Client: Which surface of the target does the binder cover?

Consultant: A helical face and an extended stretch near the C-terminus of a core-binding (CB) domain-containing protein from Brevibacillus. All structures and binding effects here are computed estimates, with no experiment behind them.

Client: The target sequence is MVEAQNALNKGTYIEPSKMTYIDFMHNWLEDKKTTVKARTLEFYSFLVERHILPTIGGMELSKITSRDIQSLYNSLKEAGNLSDENIRKVHTIINDSLDKAFRWEMIAKNPASLVDSPKVSRKEIVVWDENEIQQF

The starting minibinder is GRMTEEEFGRRVIEALRRLAPEALKRLRLVSAADDHIRFEALNPKTGEPVSIYYWYRVDGAPAVYDIYDKDGRELAIEEELEEALRALQ

The two are predicted to dock like this:
């Protein structure tokens, strides 16, 4: 009984992960090669390398908290180099990557799912009516 | 040259006339900054707003077109505008 149960548990046993977020994200980007075109991959890689990995890339995947992610967004906002829309895109990337980590049982929950992305404006800057559209 | 709001809007209108003409019923320029231009259109499948982004090329990152539903779910991201807008068909 115990021997058979141990064999079954051994088949599902996963060593505690020491994988860093940077190692995980490089794998995530490699997987993207099969689903997106080269230019789109370069766009993802830019956001990941420039805006995500400098702060949280060195952390162990299982130790990233919602507070760490919120601090990243606050820092990007304070730096003033990214629009709220672009910070929202950064959030989408982090959330999707950590959801994959969660679905693969590398982490117990997705810490990004508890973080609100920056609210983007829905106010019209310019209204193009039907007559203006027709002239195109 | 750098993509302008008017040039991007013209390209969106031309493509939507062919691919999803109902989307043009509520086309609006809703934000622009150094890193993007965003239009909002009508999603013909749901009747709800949909966002059509152009992300500028910056620091070696290429320009791309990116489509989001009203809830912030990415419907498509593509190198070509018509390819991205097929998400609305």
């Amino acid at each position: 009984m115990v021997e058979a149960q141990n064999a079954l548990n051994k088949g599902t046993y996963i060593e505690p992960s020491k994988m860093t977020y940077i190692d995980f994200m490089h794998n995530w980007l490699e997987d993207k090669k099969t689903t997106v075109k080269a230019r789109t991959l370069e766009f993802y890689s830019f956001l990941v390398e420039r805006h995500i990995l400098p702060t949280i890339g060195g952390m162990e995947l299982s130790k990233i908290t919602s507070r760490d992610i919120q601090s990243l967004y606050n820092s990007l906002k304070e730096a003033g180099n990214l629009s709220d829309e672009n910070i929202r895109k950064v959030h989408t990337i982090i959330n999707d990557s950590l959801d994959k980590a969660f679905r693969w049982e590398m982490i117990a929950k997705n810490p990004a799912s508890l973080v609100d992305s920056p609210k983007v404006s829905r106010k019209e800057i310019v209204v193009w009516d039907e007559n203006e559209i027709q002239q195109f | 040259g750098r993509m302008t709001e008017e040039e991007f809007g013209r390209r969106v209108i031309e493509a939507l006339r062919r691919l999803a003409p109902e989307a043009l019923k509520r086309l609006r320029l809703v934000s622009a900054a150094d890193d993007h231009i965003r239009f909002e259109a009508l999603n013909p499948k749901t009747g709800e707003p949909v966002s059509i982004y152009y992300w500028y090329r910056v620091d070696g990152a290429p320009a791309v077109y990116d489509i989001y539903d009203k809830d912030g779910r990415e419907l498509a991201i593509e190198e070509e505008l018509e390819e991205a807008l097929r998400a609305l068909q």

Each candidate makes substitutions in the template, the best binder so far. Take G9E/I77K: binder Gly9 grazes target Trp128, and binder Ile77 rests against target Thr40, Phe43 and Tyr44.

Consultant: The pair is predicted to be strongly deleterious, and no reliable complex emerges. Lysine may suit that aromatic patch poorly, though Glu9 could also be responsible.

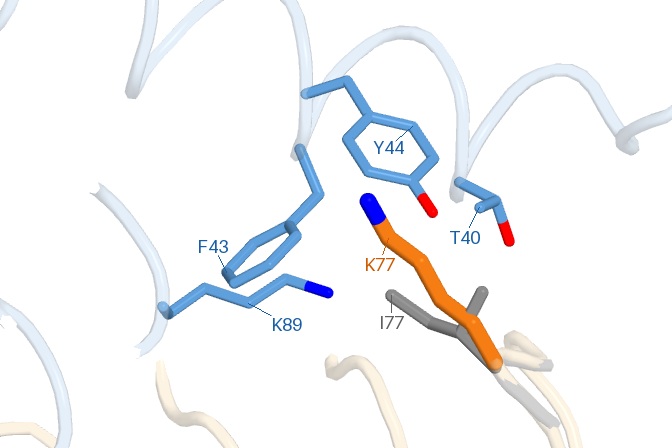
I77K overlaid on the earlier pose near target Thr40, Phe43, Tyr44 and Lys89, with the old side chain gray, the new orange and the target blue. In every panel, a dashed line is a polar contact in that particular model; the text follows the consensus of the predictions, so the two can differ.

Client: What about S31L? Binder Ser31 hydrogen-bonds to target Glu85.

Consultant: The calculation heavily disfavors it and leaves the placement uncertain. Leucine cannot donate that bond and probably needs too much room.

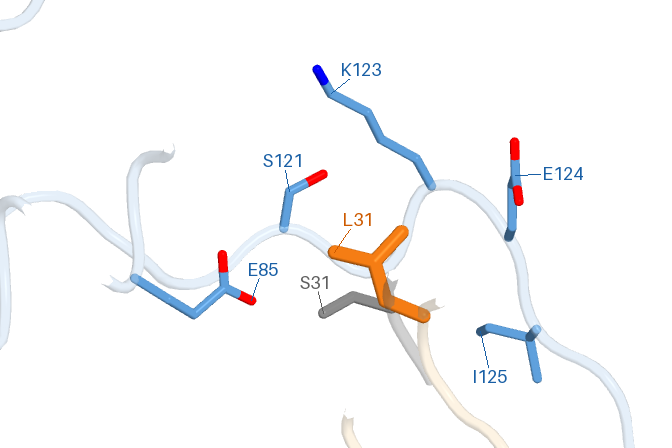
S31L beside target Glu85, Glu124 and Ile125.

Client: In E78Q/E79L, binder Glu78 brushes target Thr40, while binder Glu79 lies against target Lys37 and Arg39 and bonds to the nearby backbone.

Consultant: This is predicted to be very harmful, with no dependable docking. Removing acids beside basic residues is a plausible cause.

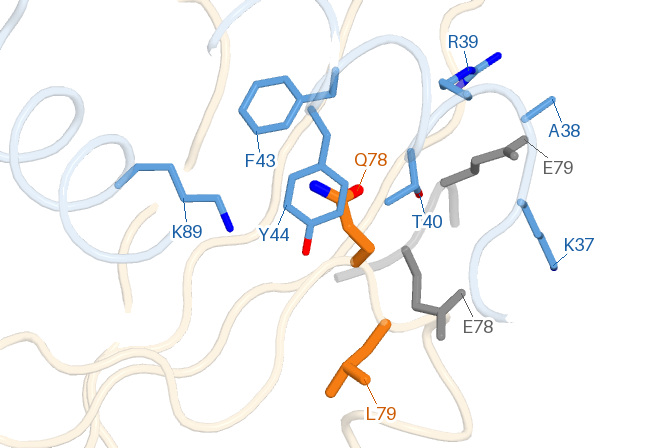
E78Q/E79L overlaid on the earlier pose near target Lys37, Arg39 and Thr40.

Client: And A32S/Y68E? Binder Ala32 skims target Ile125, and binder Tyr68 hydrogen-bonds to target Lys89.

Consultant: It is predicted to be beneficial and becomes the template. Ser32 still only skims, but Glu68 forms salt bridges with target Arg88 and Lys89, and binder Tyr53 gains a hydrogen bond to Arg88. Charge pairing may help, although neither substitution is isolated.

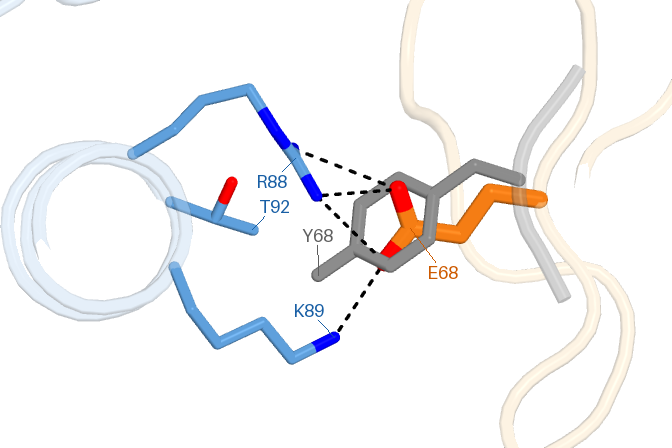
Y68E beside target Arg88, Lys89 and Thr92.

Client: Now H36S/V64L. Binder His36 bonds to target Ser83 and touches Glu85; binder Val64 sits against target Arg39 and Phe43.

Consultant: The calculation disfavors it. Leu64 keeps the same partners, Ser36 makes only faint contact, and the binder's first strand loses links to target Glu124 and Ile125. This pair alone cannot show which substitution is responsible.

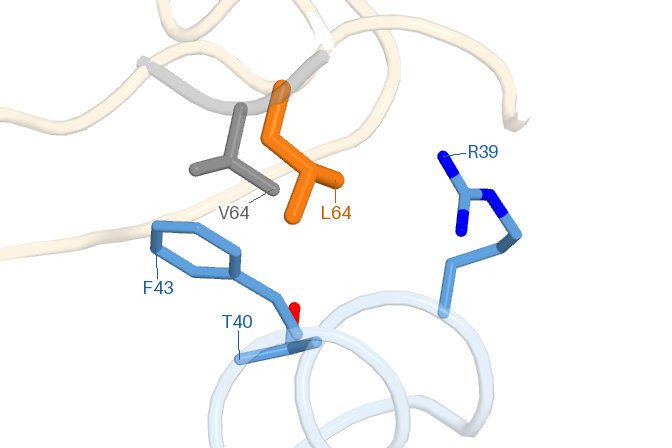
V64L beside target Arg39, Thr40 and Phe43.

Client: How does E5D/G72A fare? Binder Glu5 and Gly72 only just reach target Trp128 and Arg88, respectively.

Consultant: It is predicted to be severely deleterious, leaving no trustworthy binding mode. Such marginal contacts don't explain that.

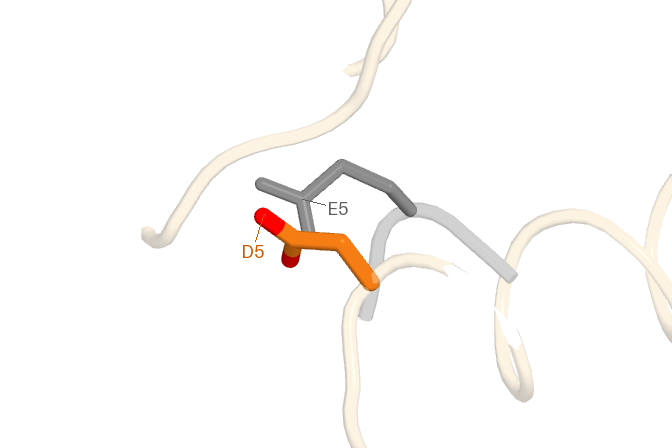
E5D overlaid on the earlier pose, with no target residue close enough to draw.

Client: With L27I/D59E, binder Leu27 leans on target Trp128, and binder Asp59 grazes target Phe46.

Consultant: The prediction is neutral, so the template stays. Glu59 reaches target Phe46, Asn81 and Leu82 and bonds to His51, while Ile27 loosens from Trp128. Gains and losses may cancel.

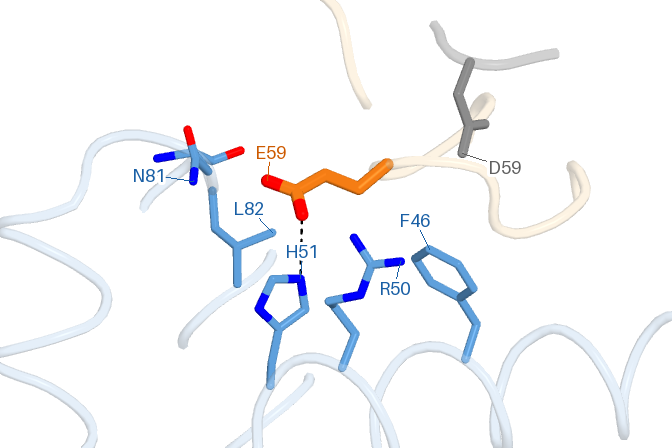
D59E near target Phe46, His51, Asn81 and Leu82, with the old binder overlaid on the new pose.

Client: Suppose H36S comes alone, replacing the binder histidine that meets target Ser83 and Glu85.

Consultant: The calculation favors it, making this the template. Ser36 keeps the bond to Ser83, and binder Asp35 now nestles against that residue, perhaps because serine leaves room. The same first-strand links disappear as with H36S/V64L, which points to Leu64 as that pair's liability.

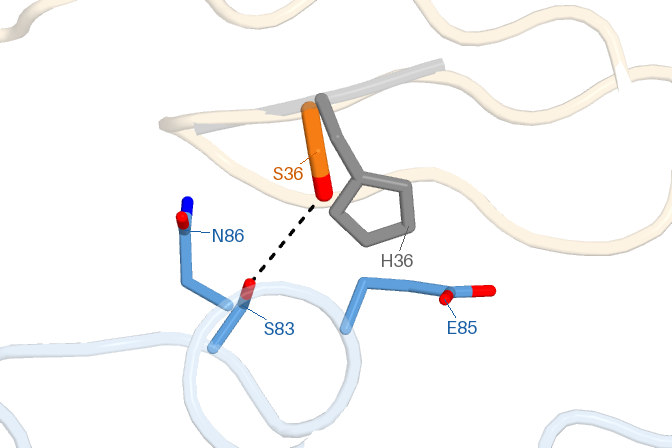
H36S beside target Ser83, Glu85 and Asn86.

Client: Next is Y53R. Binder Tyr53 lies against target Glu85 and Arg88, hydrogen-bonding to both.

Consultant: It is predicted to be highly harmful. Arg53 pairs with Glu85 but brings positive charge close to target Arg88 and Lys89, and binder Asp35 and Ser36 lose contacts with target Ser83. Repulsion probably outweighs the new salt bridge.

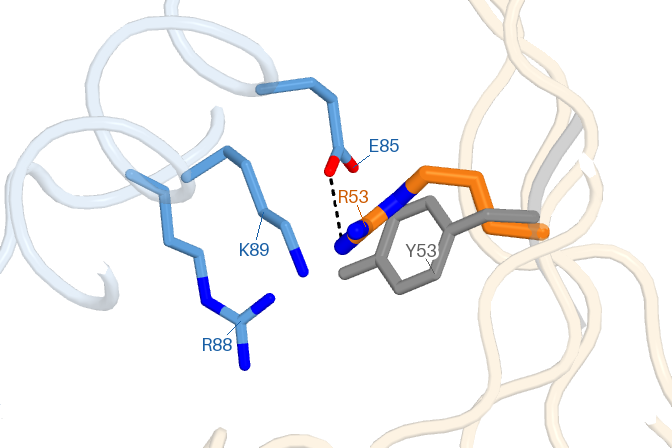
Y53R beside target Glu85, Arg88 and Lys89.

Client: What of R57M/E68R? Binder Arg57 pairs with target Glu42 and touches Phe46; binder Glu68 pairs with target Arg88 and Lys89.

Consultant: It is strongly disfavored, and the model finds no convincing arrangement. Methionine cannot keep the salt bridge, and Arg68 would face like charges, so either could contribute.

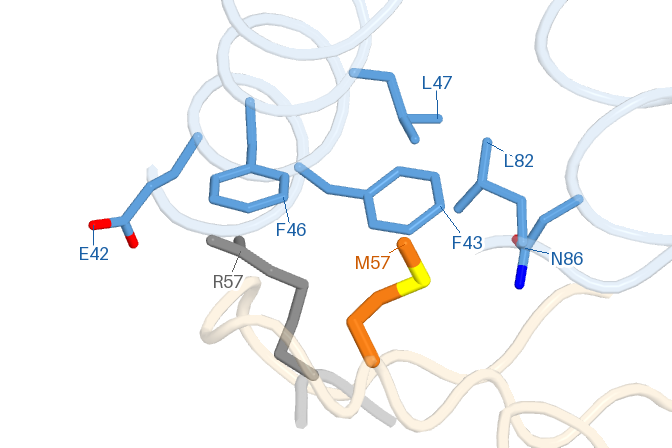
R57M near target Glu42, Phe43 and Phe46.

Client: Consider L29Y/R38N. Binder Leu29 pairs backbones with target Val126, and binder Arg38 forms a salt bridge with target Glu85.

Consultant: The predicted effect is sharply deleterious, with the complex left unresolved. Asparagine gives up the charge pairing, and tyrosine may crowd the paired strands.

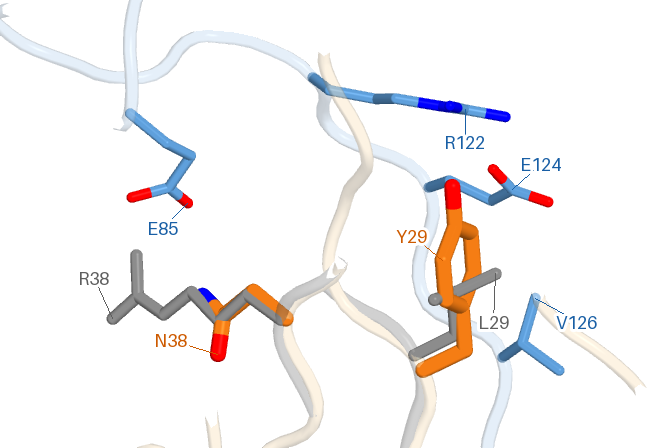
L29Y/R38N overlaid on the earlier pose near target Glu85, Glu124 and Val126.

Client: And D35N/I77F? Binder Asp35 bonds to target Ser83 and Asn86, while binder Ile77 covers target Thr40, Phe43 and Tyr44.

Consultant: The calculation disfavors it by a wide margin. Phe77 extends to target Lys89, but Asn35 retains only the bond to Asn86, and binder Ser36 also releases Ser83. Disrupting that polar network may cost more than the ring adds.

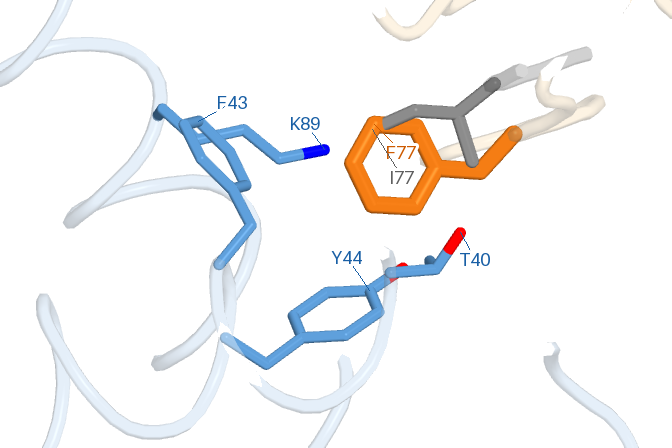
I77F beside target Thr40, Phe43, Tyr44 and Lys89.

Client: R17V changes binder Arg17, which bonds to the backbone of target Ile133 and Phe136.

Consultant: It is predicted to be harmless, without displacing the template. Val17 scarcely reaches Phe136, while binder Glu6 and Arg10 settle against target Trp128. The arginine's bonds appear dispensable.

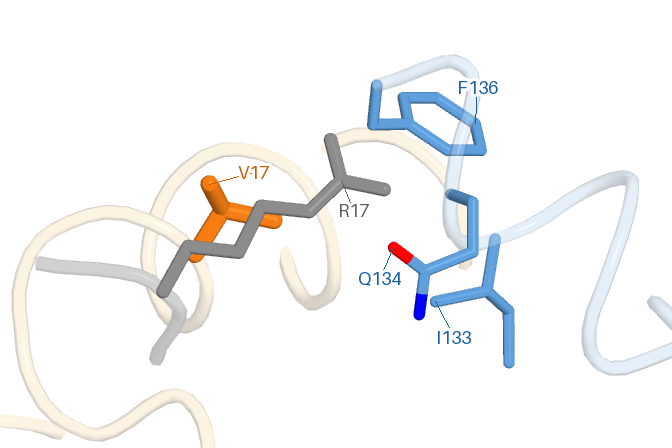
R17V near target Ile133, Gln134 and Phe136.

Client: Then L27E/W55Q. Binder Leu27 touches target Trp128 and pairs with its backbone; binder Trp55 spans target Phe43, Glu85, Asn86 and Lys89.

Consultant: That is predicted to be very harmful. The binder shifts, Glu27 moves to target Val126, and Gln55 merely brushes Glu85 and Asn86. Losing tryptophan's broad surface is a likely factor, though both substitutions remove hydrophobic bulk.

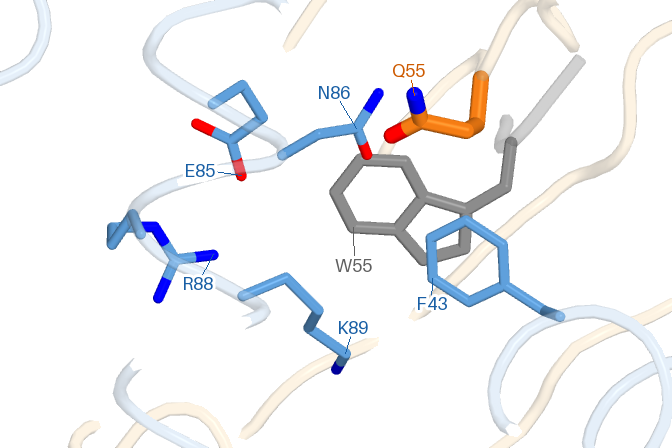
W55Q near target Phe43, Glu85, Asn86 and Lys89.

Client: How about E68M/E79D? Binder Glu68 pairs with target Arg88 and Lys89, and binder Glu79 contacts target Lys37 and Arg39.

Consultant: It is predicted to be helpful and is carried forward as the template. Met68 trades its salt bridges for contact with target Thr92, so an acid there seems optional. Asp79 keeps its charge and both partners. Binder Leu27 and Leu29 also gain contact with target Ile133 and Val126, respectively. Better nonpolar packing may explain it, but the credit cannot be divided.

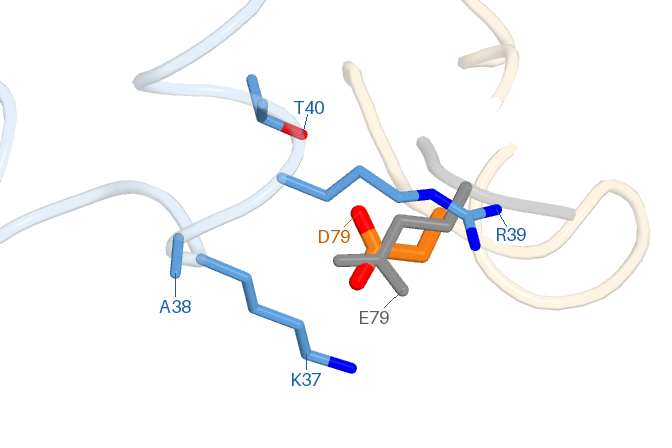
E79D beside target Lys37, Ala38, Arg39 and Thr40.

Client: In G9I/V64F, binder Gly9 lightly touches target Phe136, and binder Val64 rests on target Arg39 and Phe43.

Consultant: The calculation strongly disfavors the pair. Ile9 meets target Trp128 and Phe136, but Phe64 loses Arg39 and the binder shifts. Together with the leucine result, this suggests position 64 has little spare room.

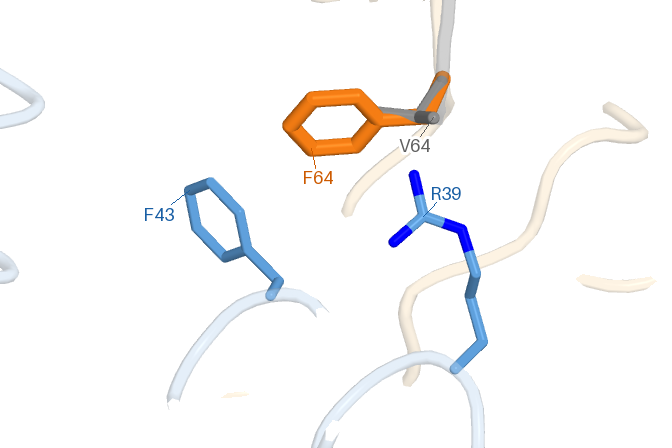
V64F near target Arg39 and Phe43, with the old binder overlaid on the new pose.

Client: What happens with S31W? Binder Ser31 touches target Glu85 and hydrogen-bonds to it.

Consultant: The predicted effect is severely deleterious. Trp31 contacts target Glu85 and Val120 without that bond, and binder Ser32 and Ala33 lose hold of target Glu124. As with leucine, a bulky replacement probably fits this polar spot badly.

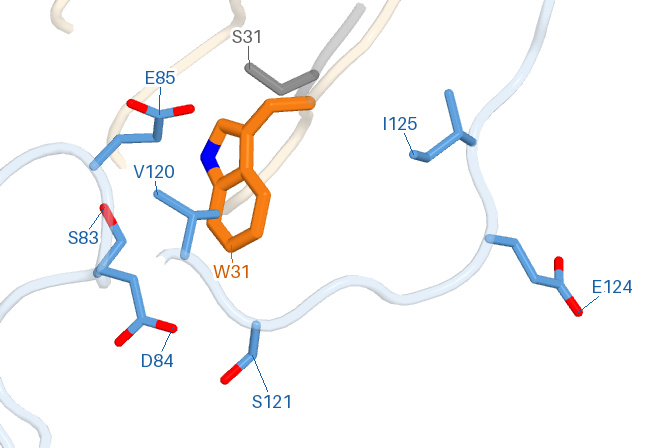
S31W near target Glu85, Val120 and Glu124.

Client: Take E5M/E78L. Binder Glu5 now lies against target Trp128, and binder Glu78 skims target Lys37 and Thr40.

Consultant: It is predicted to be harmful. Leu78 touches Lys37, but Met5 has no lasting contact, and binder Leu29 loses its backbone bond to Trp128. Weaker strand pairing may be the cost.

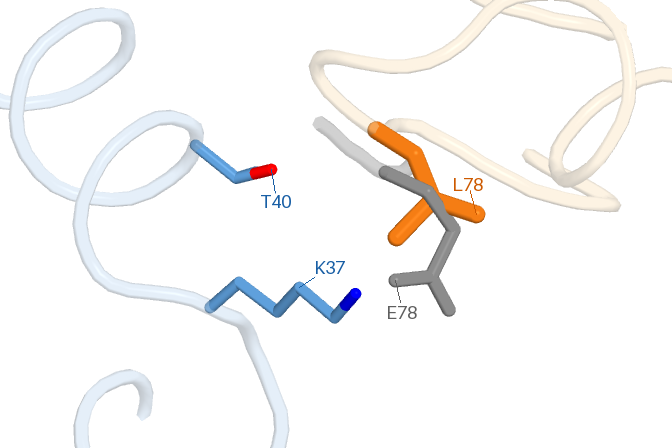
E78L beside target Lys37 and Thr40.

Client: And I13L/E83D? Binder Ile13 contacts target Ile133 and Phe136, while binder Glu83 has no consistent partner.

Consultant: The calculation disfavors it. Asp83 gains a salt bridge with target Lys37, yet Leu13 loses Phe136, and binder Glu5 and Leu29 leave target Trp128. The hydrophobic losses seem to outweigh the added charge pair.

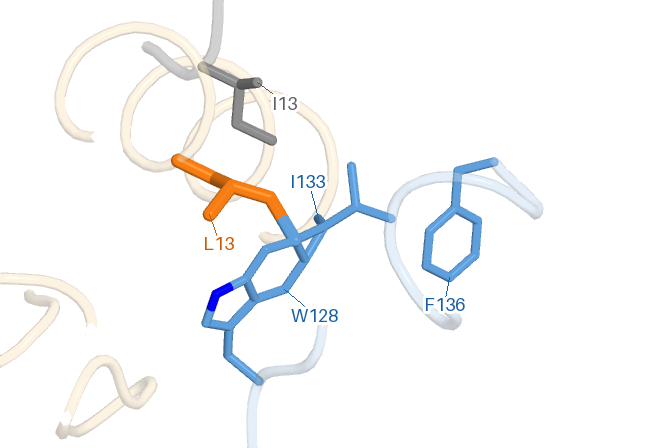
I13L near target Trp128, Ile133 and Phe136.

Client: Which design comes out best overall?

Consultant: The one carrying A32S/H36S/Y68M/E79D. The calculation favors it greatly over the start and models its interface with confidence.

Its sequence is GRMTEEEFGRRVIEALRRLAPEALKRLRLVSSADDSIRFEALNPKTGEPVSIYYWYRVDGAPAVYDIMDKDGRELAIEDELEEALRALQ

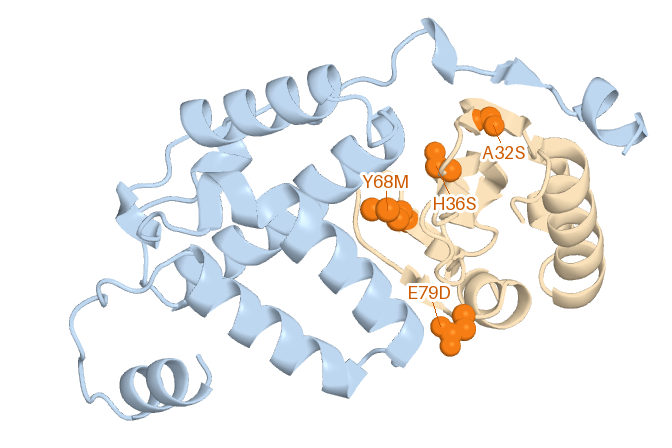
The final complex, with the target pale blue, the binder pale orange and side chains differing from the start as orange spheres.

Client: So what does this target want from a binder?

Consultant: The predictions favor a polar network around target Ser83, Glu85 and Asn86, supplied by small serines at binder positions 31 and 36, along with Asp35, Arg38 and Tyr53. Around target Phe43, they favor the binder's broad Trp55 and compact, hydrophobic Val64 and Ile77. Acidic binder residues suit the basic spots: Asp66 and Glu74 at target Lys89, and Asp79 at target Lys37 and Arg39. Binder position 68 accepts glutamate or methionine.

Along the target's C-terminal stretch, they favor backbone pairing with binder residues 29, 30 and 32, plus hydrophobic Ile13, Leu27, Leu29 and Phe39 against target Val126, Trp128, Ile133 and Phe136.

They argue against bulk at binder position 31 and positive charge near target Arg88 and Lys89. Enlarging binder Val64, shrinking Trp55 or removing the acids at 35 and 79 also looks risky, although that evidence comes from paired substitutions.